# Tuning a minibinder against a Bacteroidaceae ASCH domain protein

The starting design is a helical minibinder of 69 residues, set against an ASCH domain-containing protein from Bacteroidaceae.

Target sequence: MEKKKVVLMLSKAFPKRMSNAGEPTNFAEKLSSGEKKHTIRANLAWWQKKAELINSGKAYLSIRQWEGMPYRSKQIEIARFDKISIQPLIIGDAESWKEDVCQVWDNESQRFKMSKLSEVAQNDGLPFDVFKEWFLPYDNSQTMAIVHFTEFKY

Starting binder: MSMTEEEFVEKLLKRFSEKEDRKILKELLKAVKSPEGKEEEVSLQETANYLVVFYGLDKRIINEVLKEN

Modelled complex:
């Protein structure tokens, strides 16, 4: 019986709302080289549960890209992970971004700790200005999930 | 407790009346119900984002359905 697949899509090109719309993200190459150490997603509780499922051996993380339009083209699997970790992230807003700060949950101390948002952006595989533009439309009142593909943690 | 992708898409089909909106939702529902789709775990927020960004579905309606979970 085949394991469950937790599907995570990485964009091939920057979306239309971005100033660099249509340009390649190069996320597949950055993932392969180790430059992209994680991705950032909403729905923290869902990702925490999926991380448990993956780390228990009942599923694996399947990282994919659409060849073309979502749901009307093939999905290509570009990586698999049998182990991931989740760190809660308070990403902040345009005011806190001016100060290059965010908050990342530290499991050892059981509290949020200040981190450099520019470092988070670099590890997410994005230039800092592009990262800020990408996340500007997100609901900053929600705690997000850093989905780590490697052993790296903040 | 949490809503499945099949349940999510079925709820969306009850809320959308435009022909093109219904067309992509029906295509998605078919994929979700397939044997391959049943073995996949997909974030509803990511599905919602793709429907809004690539197919122009009304974000407010989609968010209302997400909150019903």
């Amino acid at each position: 019986m085949e394991k469950k697949k937790v599907v995570l899509m990485l964009s091939k090109a920057f979306p239309k709302r971005m100033s660099n719309a249509g340009e390649p993200t190069n996320f597949a190459e950055k993932l392969s080289s180790g430059e992209k150490k994680h991705t950032i997603r909403a729905n923290l509780a869902w990702w925490q549960k999926k991380a448990e499922l993956i780390n228990s051996g009942k599923a694996y993380l399947s990282i994919r890209q659409w060849e073309g339009m979502p749901y009307r083209s093939k999905q290509i699997e570009i990586a698999r992970f049998d182990k991931i970790s989740i760190q809660p992230l308070i990403i902040g807003d345009a005011e806190s971004w001016k100060e290059d700060v965010c908050q990342v949950w530290d499991n050892e101390s059981q509290r949020f700790k200040m981190s450099k948002l520019s470092e988070v952006a670099q590890n997410d595989g994005l230039p800092f200005d592009v990262f800020k533009e990408w996340f500007l439309p997100y609901d900053n009142s929600q705690t997000m999930a850093i989905v780590h593909f490697t052993e790296f943690k903040y | 407790m949490s809503m499945t992708e099949e349940e999510f898409v079925e709820k969306l089909l009850k809320r959308f009346s435009e022909k093109e909106d219904r067309k992509i939702l029906k295509e998605l529902l078919k994929a979700v119900k397939s044997p391959e789709g049943k073995e996949e775990e997909v974030s509803l927020q990511e599905t919602a984002n793709y429907l809004v960004v690539f197919y122009g579905l009304d974000k407010r309606i989609i968010n209302e359905v997400l909150k019903e979970n």

All the structures and binding outcomes here come from prediction, and none has been measured.

The binder's loop between helices 3 and 4 runs alongside a target strand. There, binder Glu41 makes backbone hydrogen bonds with target Lys5 and Val7 and a salt bridge with target Lys50, while binder Glu40 pairs with target Arg64.

Helices 2 and 4 meet the target loop running from Met69 to Arg72. Binder Leu28 rests against target Tyr71, binder Glu27 pairs with target Arg72, and the binder's Tyr50, Phe54 and Tyr55 gather around target Pro70. Nearby, binder Glu46 forms a salt bridge with target Arg41.

Each mutant is built on, and compared with, the best design so far, which I call the template.

## 1. Leu28Met + Glu41Gly

With Leu28Met + Glu41Gly, the binder likely ranks far below the template. The mutant cannot be placed reliably on the target. Glycine removes the side chain that met target Val6 and Lys50 and may loosen the loop, while methionine alters the contact with target Tyr71. Either change could be responsible.

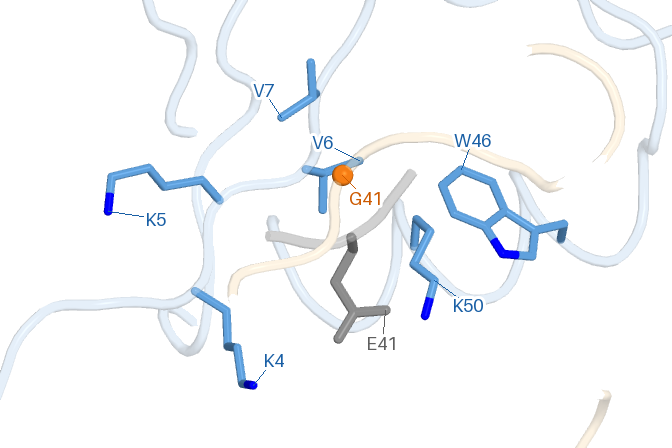
Glu41Gly laid onto the template's pose near target Val6, Val7 and Lys50, with the old side chain gray, the new one orange and target residues blue. Throughout, dashed lines are the polar contacts of just the one model drawn; the text counts only contacts that most of the models share.

## 2. Glu41Asp

Assessed by prediction, Glu41Asp underperforms the template. Aspartate keeps the backbone hydrogen bonds and the salt bridge to target Lys50, and adds contact with target Lys4 and Trp46, so its own contacts do not explain the loss. Binder Glu39 does end up near the like-charged target Glu2, perhaps because the shorter side chain shifts the loop.

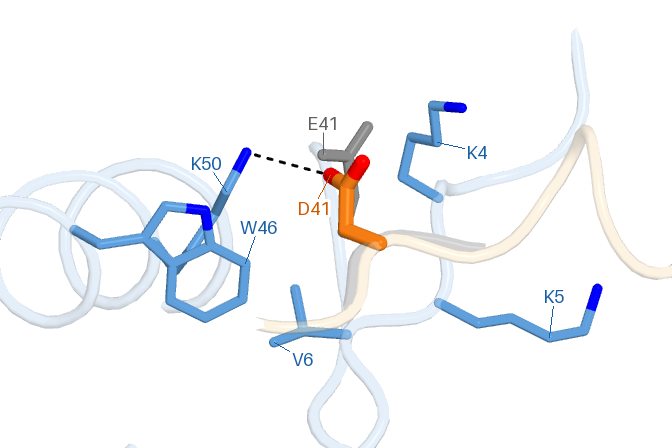
Glu41Asp beside target Lys4, Val6, Trp46 and Lys50.

## 3. Lys23Met

Under Lys23Met, predicted affinity for the target holds steady. Binder Lys23 sits near the like-charged target Arg72, and methionine removes that charge while only grazing the arginine. The repulsion probably costs little, as a flexible surface lysine can turn toward solvent.

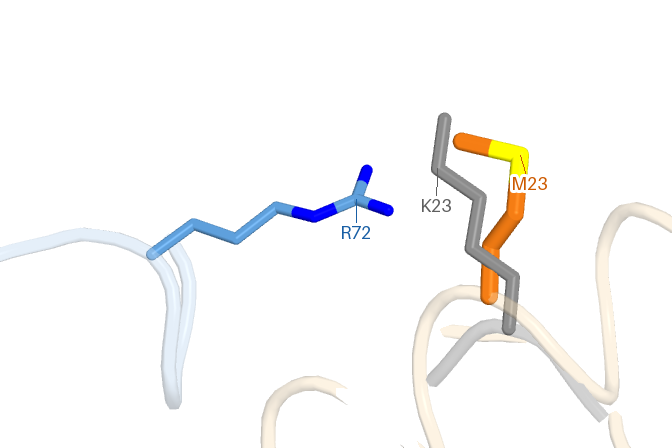
Lys23Met near target Arg72.

## 4. Leu28Ala

In the models, the Leu28Ala variant looks like a better binder than the template. Alanine still touches target Tyr71, and that ring gains a hydrogen bond from binder Glu5 and contact with binder Ala31 and Val32. The smaller side chain seems to let the tyrosine settle against the helices. This apparently outweighs what is lost, including binder Ile24 against target Arg72 and binder Tyr50 against target Trp66. The mutant becomes the template.

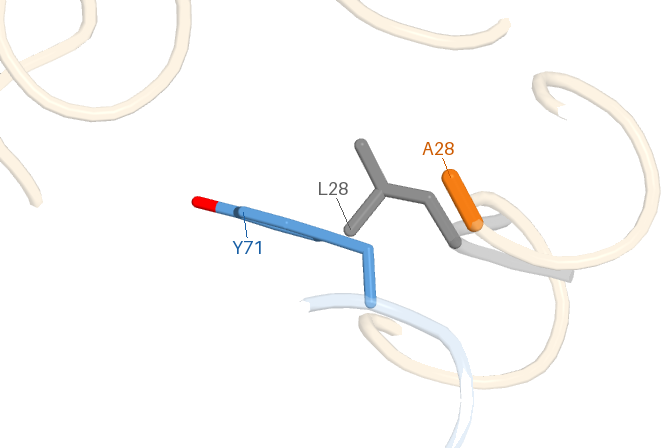
Leu28Ala beside target Tyr71, with the earlier binder laid onto the mutant's pose.

## 5. Glu39Asp + Ser43Thr

If Glu39Asp + Ser43Thr is introduced, binding is expected to weaken sharply. No trustworthy pose emerges. In the template, binder Glu39 hydrogen-bonds through its backbone to target Lys5, and binder Ser43 hydrogen-bonds to target Asn43 and touches target Trp46. Both changes are conservative, but a shorter acid or a branched threonine could alter the backbone shape at either end of the loop.

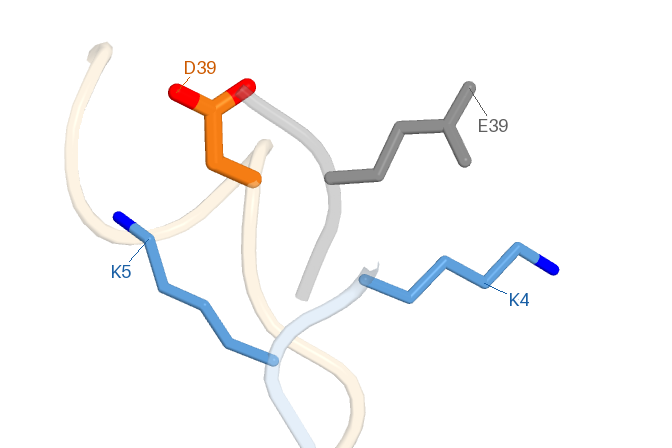
Glu39Asp beside target Lys4 and Lys5.

## 6. Glu46Tyr + Thr47Phe

The prediction for Glu46Tyr + Thr47Phe places it far below the template. The docking is too uncertain to read contacts from. Tyrosine cannot replace the salt bridge from binder Glu46 to target Arg41, and phenylalanine lacks the hydroxyl with which binder Thr47 bonds to target Tyr71. Two adjacent rings may also crowd this face of helix 4.

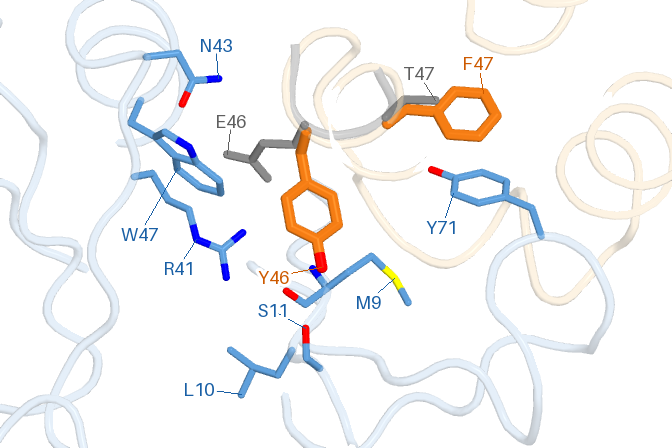
Glu46Tyr + Thr47Phe laid onto the template's pose near target Met9, Arg41, Trp47 and Tyr71.

## 7. Ala28Ser + Ser43Gln

With Ala28Ser + Ser43Gln, the binder likely falls below the template. Serine keeps the contact with target Tyr71, although a hydroxyl may suit the ring less well than a methyl. Glutamine trades the hydrogen bond to target Asn43 for bonds to the target's Ala42 backbone and Trp47, while binder Glu46 loses its own bond to that tryptophan. The two effects cannot be separated.

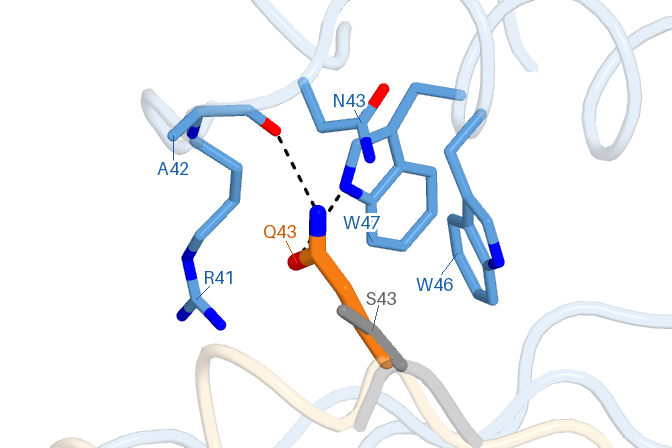
Ser43Gln among target Ala42, Asn43, Trp46 and Trp47.

## 8. Glu41Leu + Glu46His

Glu41Leu + Glu46His underperforms the template in the modelling. Leucine preserves the backbone pairing but gives up salt bridges to target Lys4 and Lys50. Histidine touches target Met9 and offers target Arg41 a hydrogen bond in place of a salt bridge. The binder's Ala31, Val32 and Thr47 also let go of target Tyr71. Removing two acids from a basic surface is a plausible cause.

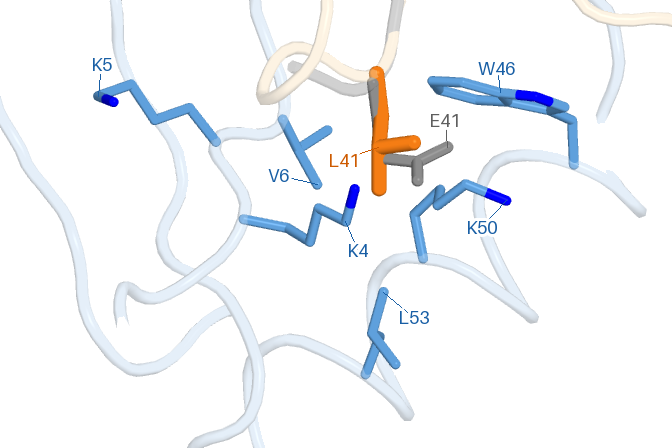
Glu41Leu beside target Lys4, Val6 and Lys50.

## 9. Glu27Asp + Glu40Ala

Under Glu27Asp + Glu40Ala, computed affinity goes up. Binder Glu27 has only marginal contact with target Arg72 in the template, whereas aspartate lies against it in a salt bridge, and binder Ile24 rejoins it. Alanine surrenders the salt bridge to target Arg64. Binder Glu39 swaps its backbone bond to target Lys5 for a salt bridge, and binder Gln45 gains a hydrogen bond to target Asn43.

The Arg72 pairing is an attractive explanation, though neither change is tested alone. Both pass into the new template.

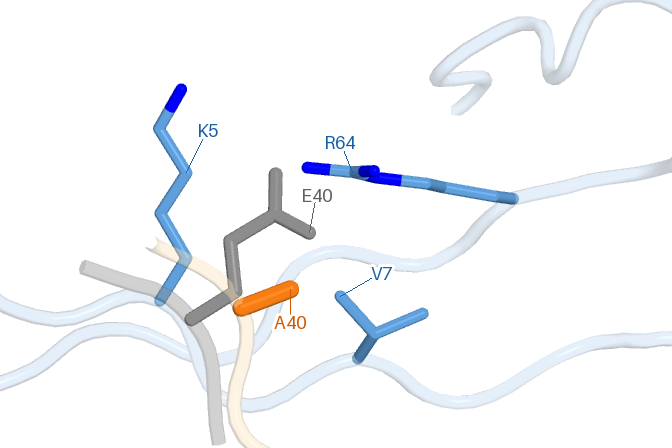
Glu40Ala near target Lys5, Val7 and Arg64.

## 10. Glu5His + Thr47Tyr

The Glu5His + Thr47Tyr variant looks like a much worse binder than the template in prediction. It finds no dependable position on the target. Binder Glu5 and Thr47 both hydrogen-bond to target Tyr71 in the template, so this pair replaces both partners with rings. Lost bonds and crowding are each plausible.

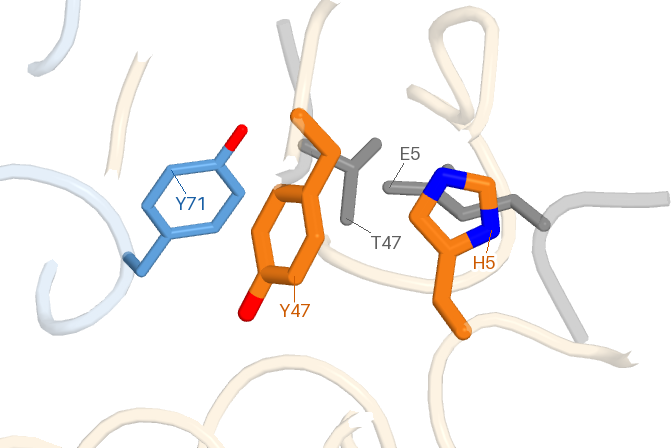
Glu5His + Thr47Tyr around target Tyr71.

## 11. Asp27Phe

If Asp27Phe is introduced, predicted binding weakens. Phenylalanine still lies against target Arg72, but the salt bridge is gone and no other contact changes. An aromatic ring can be a good partner for arginine, yet this isolated change suggests that the carboxylate serves better here.

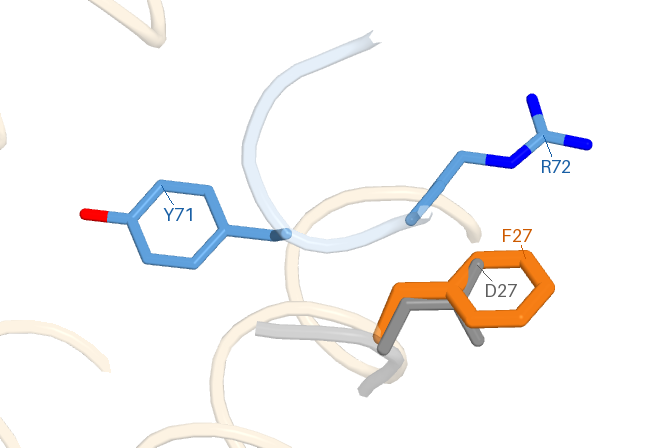
Asp27Phe beside target Tyr71 and Arg72.

## 12. Ala40Gln + Asn49Phe

Modelling of Ala40Gln + Asn49Phe places it above the template. Where alanine hardly reaches the target, glutamine lies against target Val7 and hydrogen-bonds to target Gln75. Binder Asn49 has no steady contact, and phenylalanine only brushes the target's Ser11, Arg17, Trp134 and Tyr138.

The binder's Glu41, Gln45 and Val53 gain contact with target Val6, Ala42 and Pro15 respectively, while its Val42 and Leu51 lose touch with target Val7 and Tyr71. The glutamine's contacts are the clearer ones, but the credit belongs to the pair, which is carried forward.

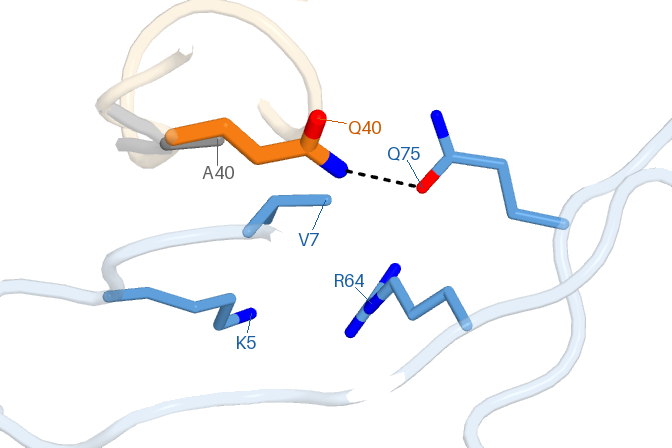
Ala40Gln among target Val7, Arg64 and Gln75.

## 13. Glu41Trp + Thr47Leu

With Glu41Trp + Thr47Leu, the binder likely ranks below the template. Tryptophan keeps the backbone pairing and reaches target Leu53, but forfeits the salt bridges to target Lys4 and Lys50. Leucine presses more closely on target Tyr71, which loses its hydrogen bond from binder Glu5. The added nonpolar contact does not seem to repay the lost polar interactions.

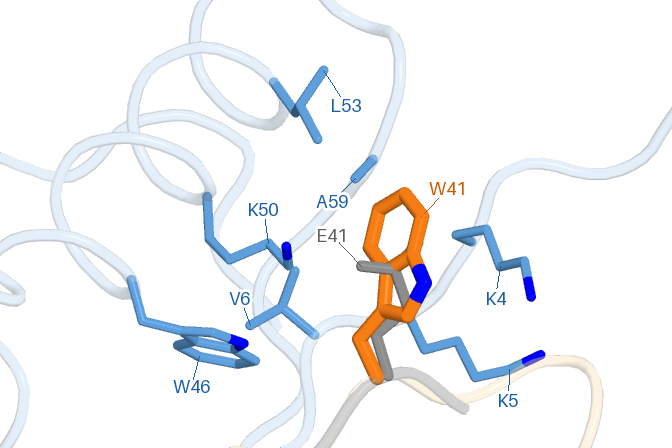
Glu41Trp among target Lys4, Val6, Lys50 and Leu53.

## 14. Lys23Arg + Phe54Tyr

Assessed computationally, Lys23Arg + Phe54Tyr performs like the template. Arginine, like lysine, only skims target Arg72, and tyrosine covers target Met69 and Pro70 as phenylalanine does. Both changes keep the existing chemistry and add no interaction, so the template stays.

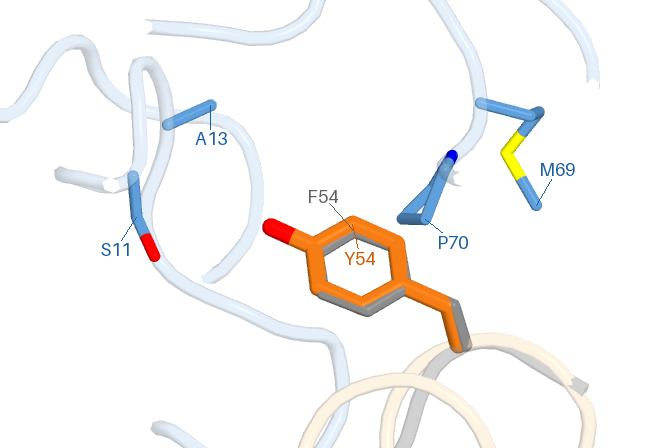
Phe54Tyr beside target Met69 and Pro70.

## 15. Ala28Ser + Val42Leu

Under Ala28Ser + Val42Leu, predicted affinity drops steeply. Serine still touches target Tyr71, and leucine makes fuller contact than valine, reaching target Val7 and Met9. However, binder Ile24 and Asp27 no longer lie against target Arg72, and binder Glu41 loses its salt bridge to target Lys4. The leucine may wedge the binder out of position, though Ala28Ser has now appeared in two losing pairs and could share the blame.

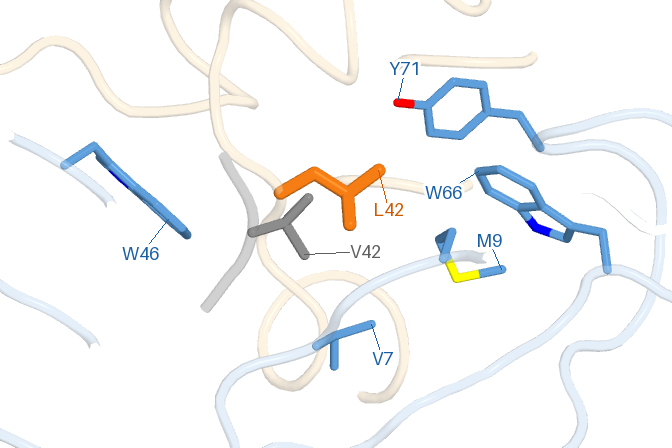
Val42Leu near target Val7, Met9 and Trp46.

## 16. Ile24Trp + Gln40Trp

The Ile24Trp + Gln40Trp variant is predicted to be a far worse binder than the template. Binder Trp24 keeps contact with target Arg72. Binder Trp40 retains the hydrogen bond to target Gln75 and extends to target Trp66 and Tyr71, while binder Glu46 eases away from target Arg41 and bonds to the backbone of target Met9. These contacts do not account for so large a loss, though fitting two bulky rings may strain the binder.

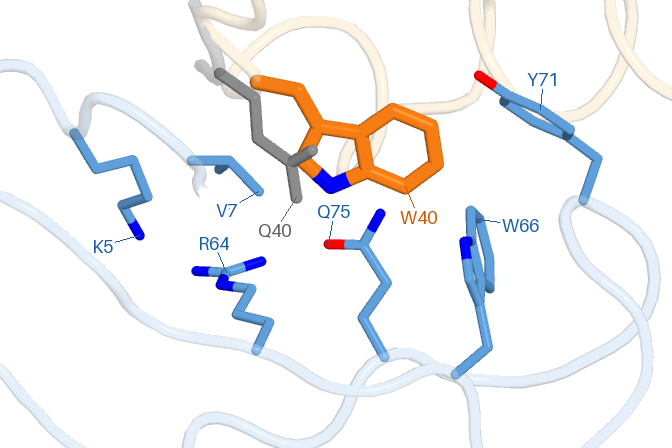
Gln40Trp among target Val7, Trp66, Tyr71 and Gln75.

## 17. Phe54Gln

If Phe54Gln is introduced, binding is expected to stay about the same. Glutamine covers target Met69 and Pro70 in place of the ring, and new hydrogen bonds join binder Glu46 to the backbone of target Met9 and binder Tyr50 to target Ser11. Either the ring matters little or those bonds make up for it. The template is kept.

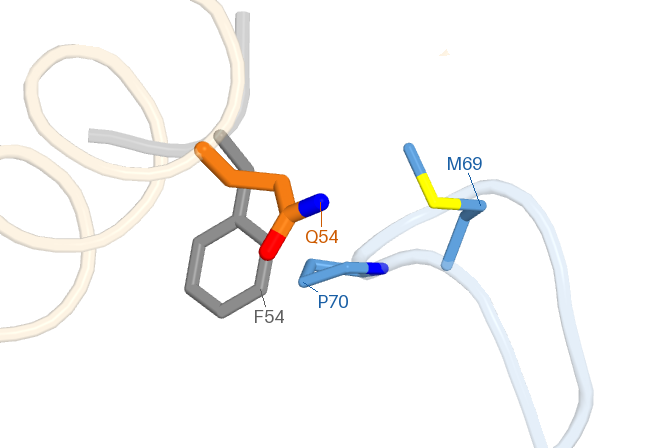
Phe54Gln beside target Met69 and Pro70.

## 18. Ala28Leu

The prediction for Ala28Leu places it below the template. The original leucine touches target Tyr71 as before, but binder Glu5 loses its hydrogen bond to that tyrosine and binder Asp27 loses close contact with target Arg72. This reversal supports the inference from mutant 4 that Tyr71 needs room.

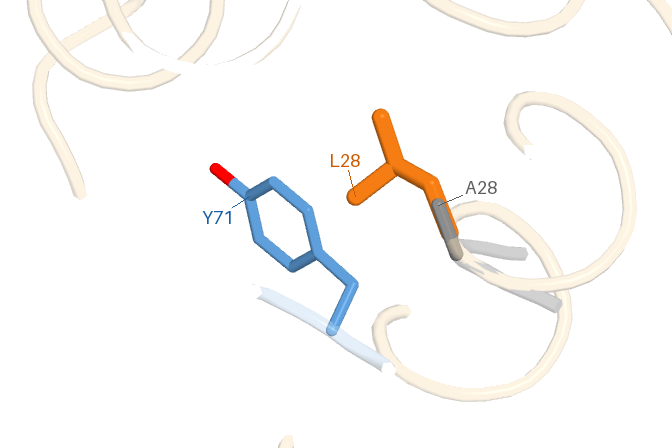
Ala28Leu beside target Tyr71.

## The resulting design

The best design is mutant 12, which differs from the start by Glu27Asp + Leu28Ala + Glu40Gln + Asn49Phe. It is predicted to bind far better than the starting design, and its interface is modelled with confidence.

Final binder: MSMTEEEFVEKLLKRFSEKEDRKILKDALKAVKSPEGKEQEVSLQETAFYLVVFYGLDKRIINEVLKEN

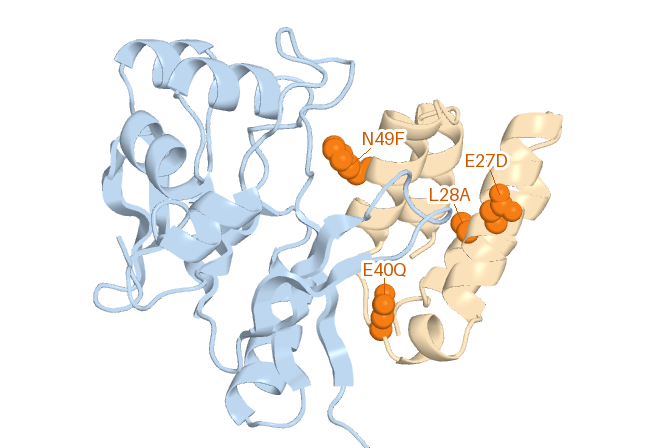
The whole final complex, with the target pale blue, the binder pale orange and the side chains that differ from the start as orange spheres.

## What this target wants

Around target Tyr71 and Arg72, the predictions favor room for the ring and an acid for the arginine. Alanine beats leucine at binder position 28 in both directions, leaving binder Glu5 to hydrogen-bond to the tyrosine. Aspartate beats phenylalanine at position 27.

Along the target's Lys5 to Val7 strand, they favor backbone pairing with glutamate at binder position 41, within reach of target Lys4 and Lys50. Even aspartate does less well there. Glutamine at position 40 suits target Val7 and Gln75, though it arrives together with Phe49.

On helix 4, the favored design keeps binder Glu46 paired with target Arg41, and binder Tyr50 and Tyr55 against target Pro70, although neither tyrosine is varied. Binder positions 23 and 54 tolerate the changes tried.

The predictions discourage removing the acids at binder positions 27, 41 and 46, adding bulk at 24, 42, 43 or 47, and placing serine at 28 or tryptophan at 40. Apart from position 27, those warnings rest on paired changes and are less certain. Extra contact alone is a poor guide, since several mutants that touch more of this target are predicted to bind it less well.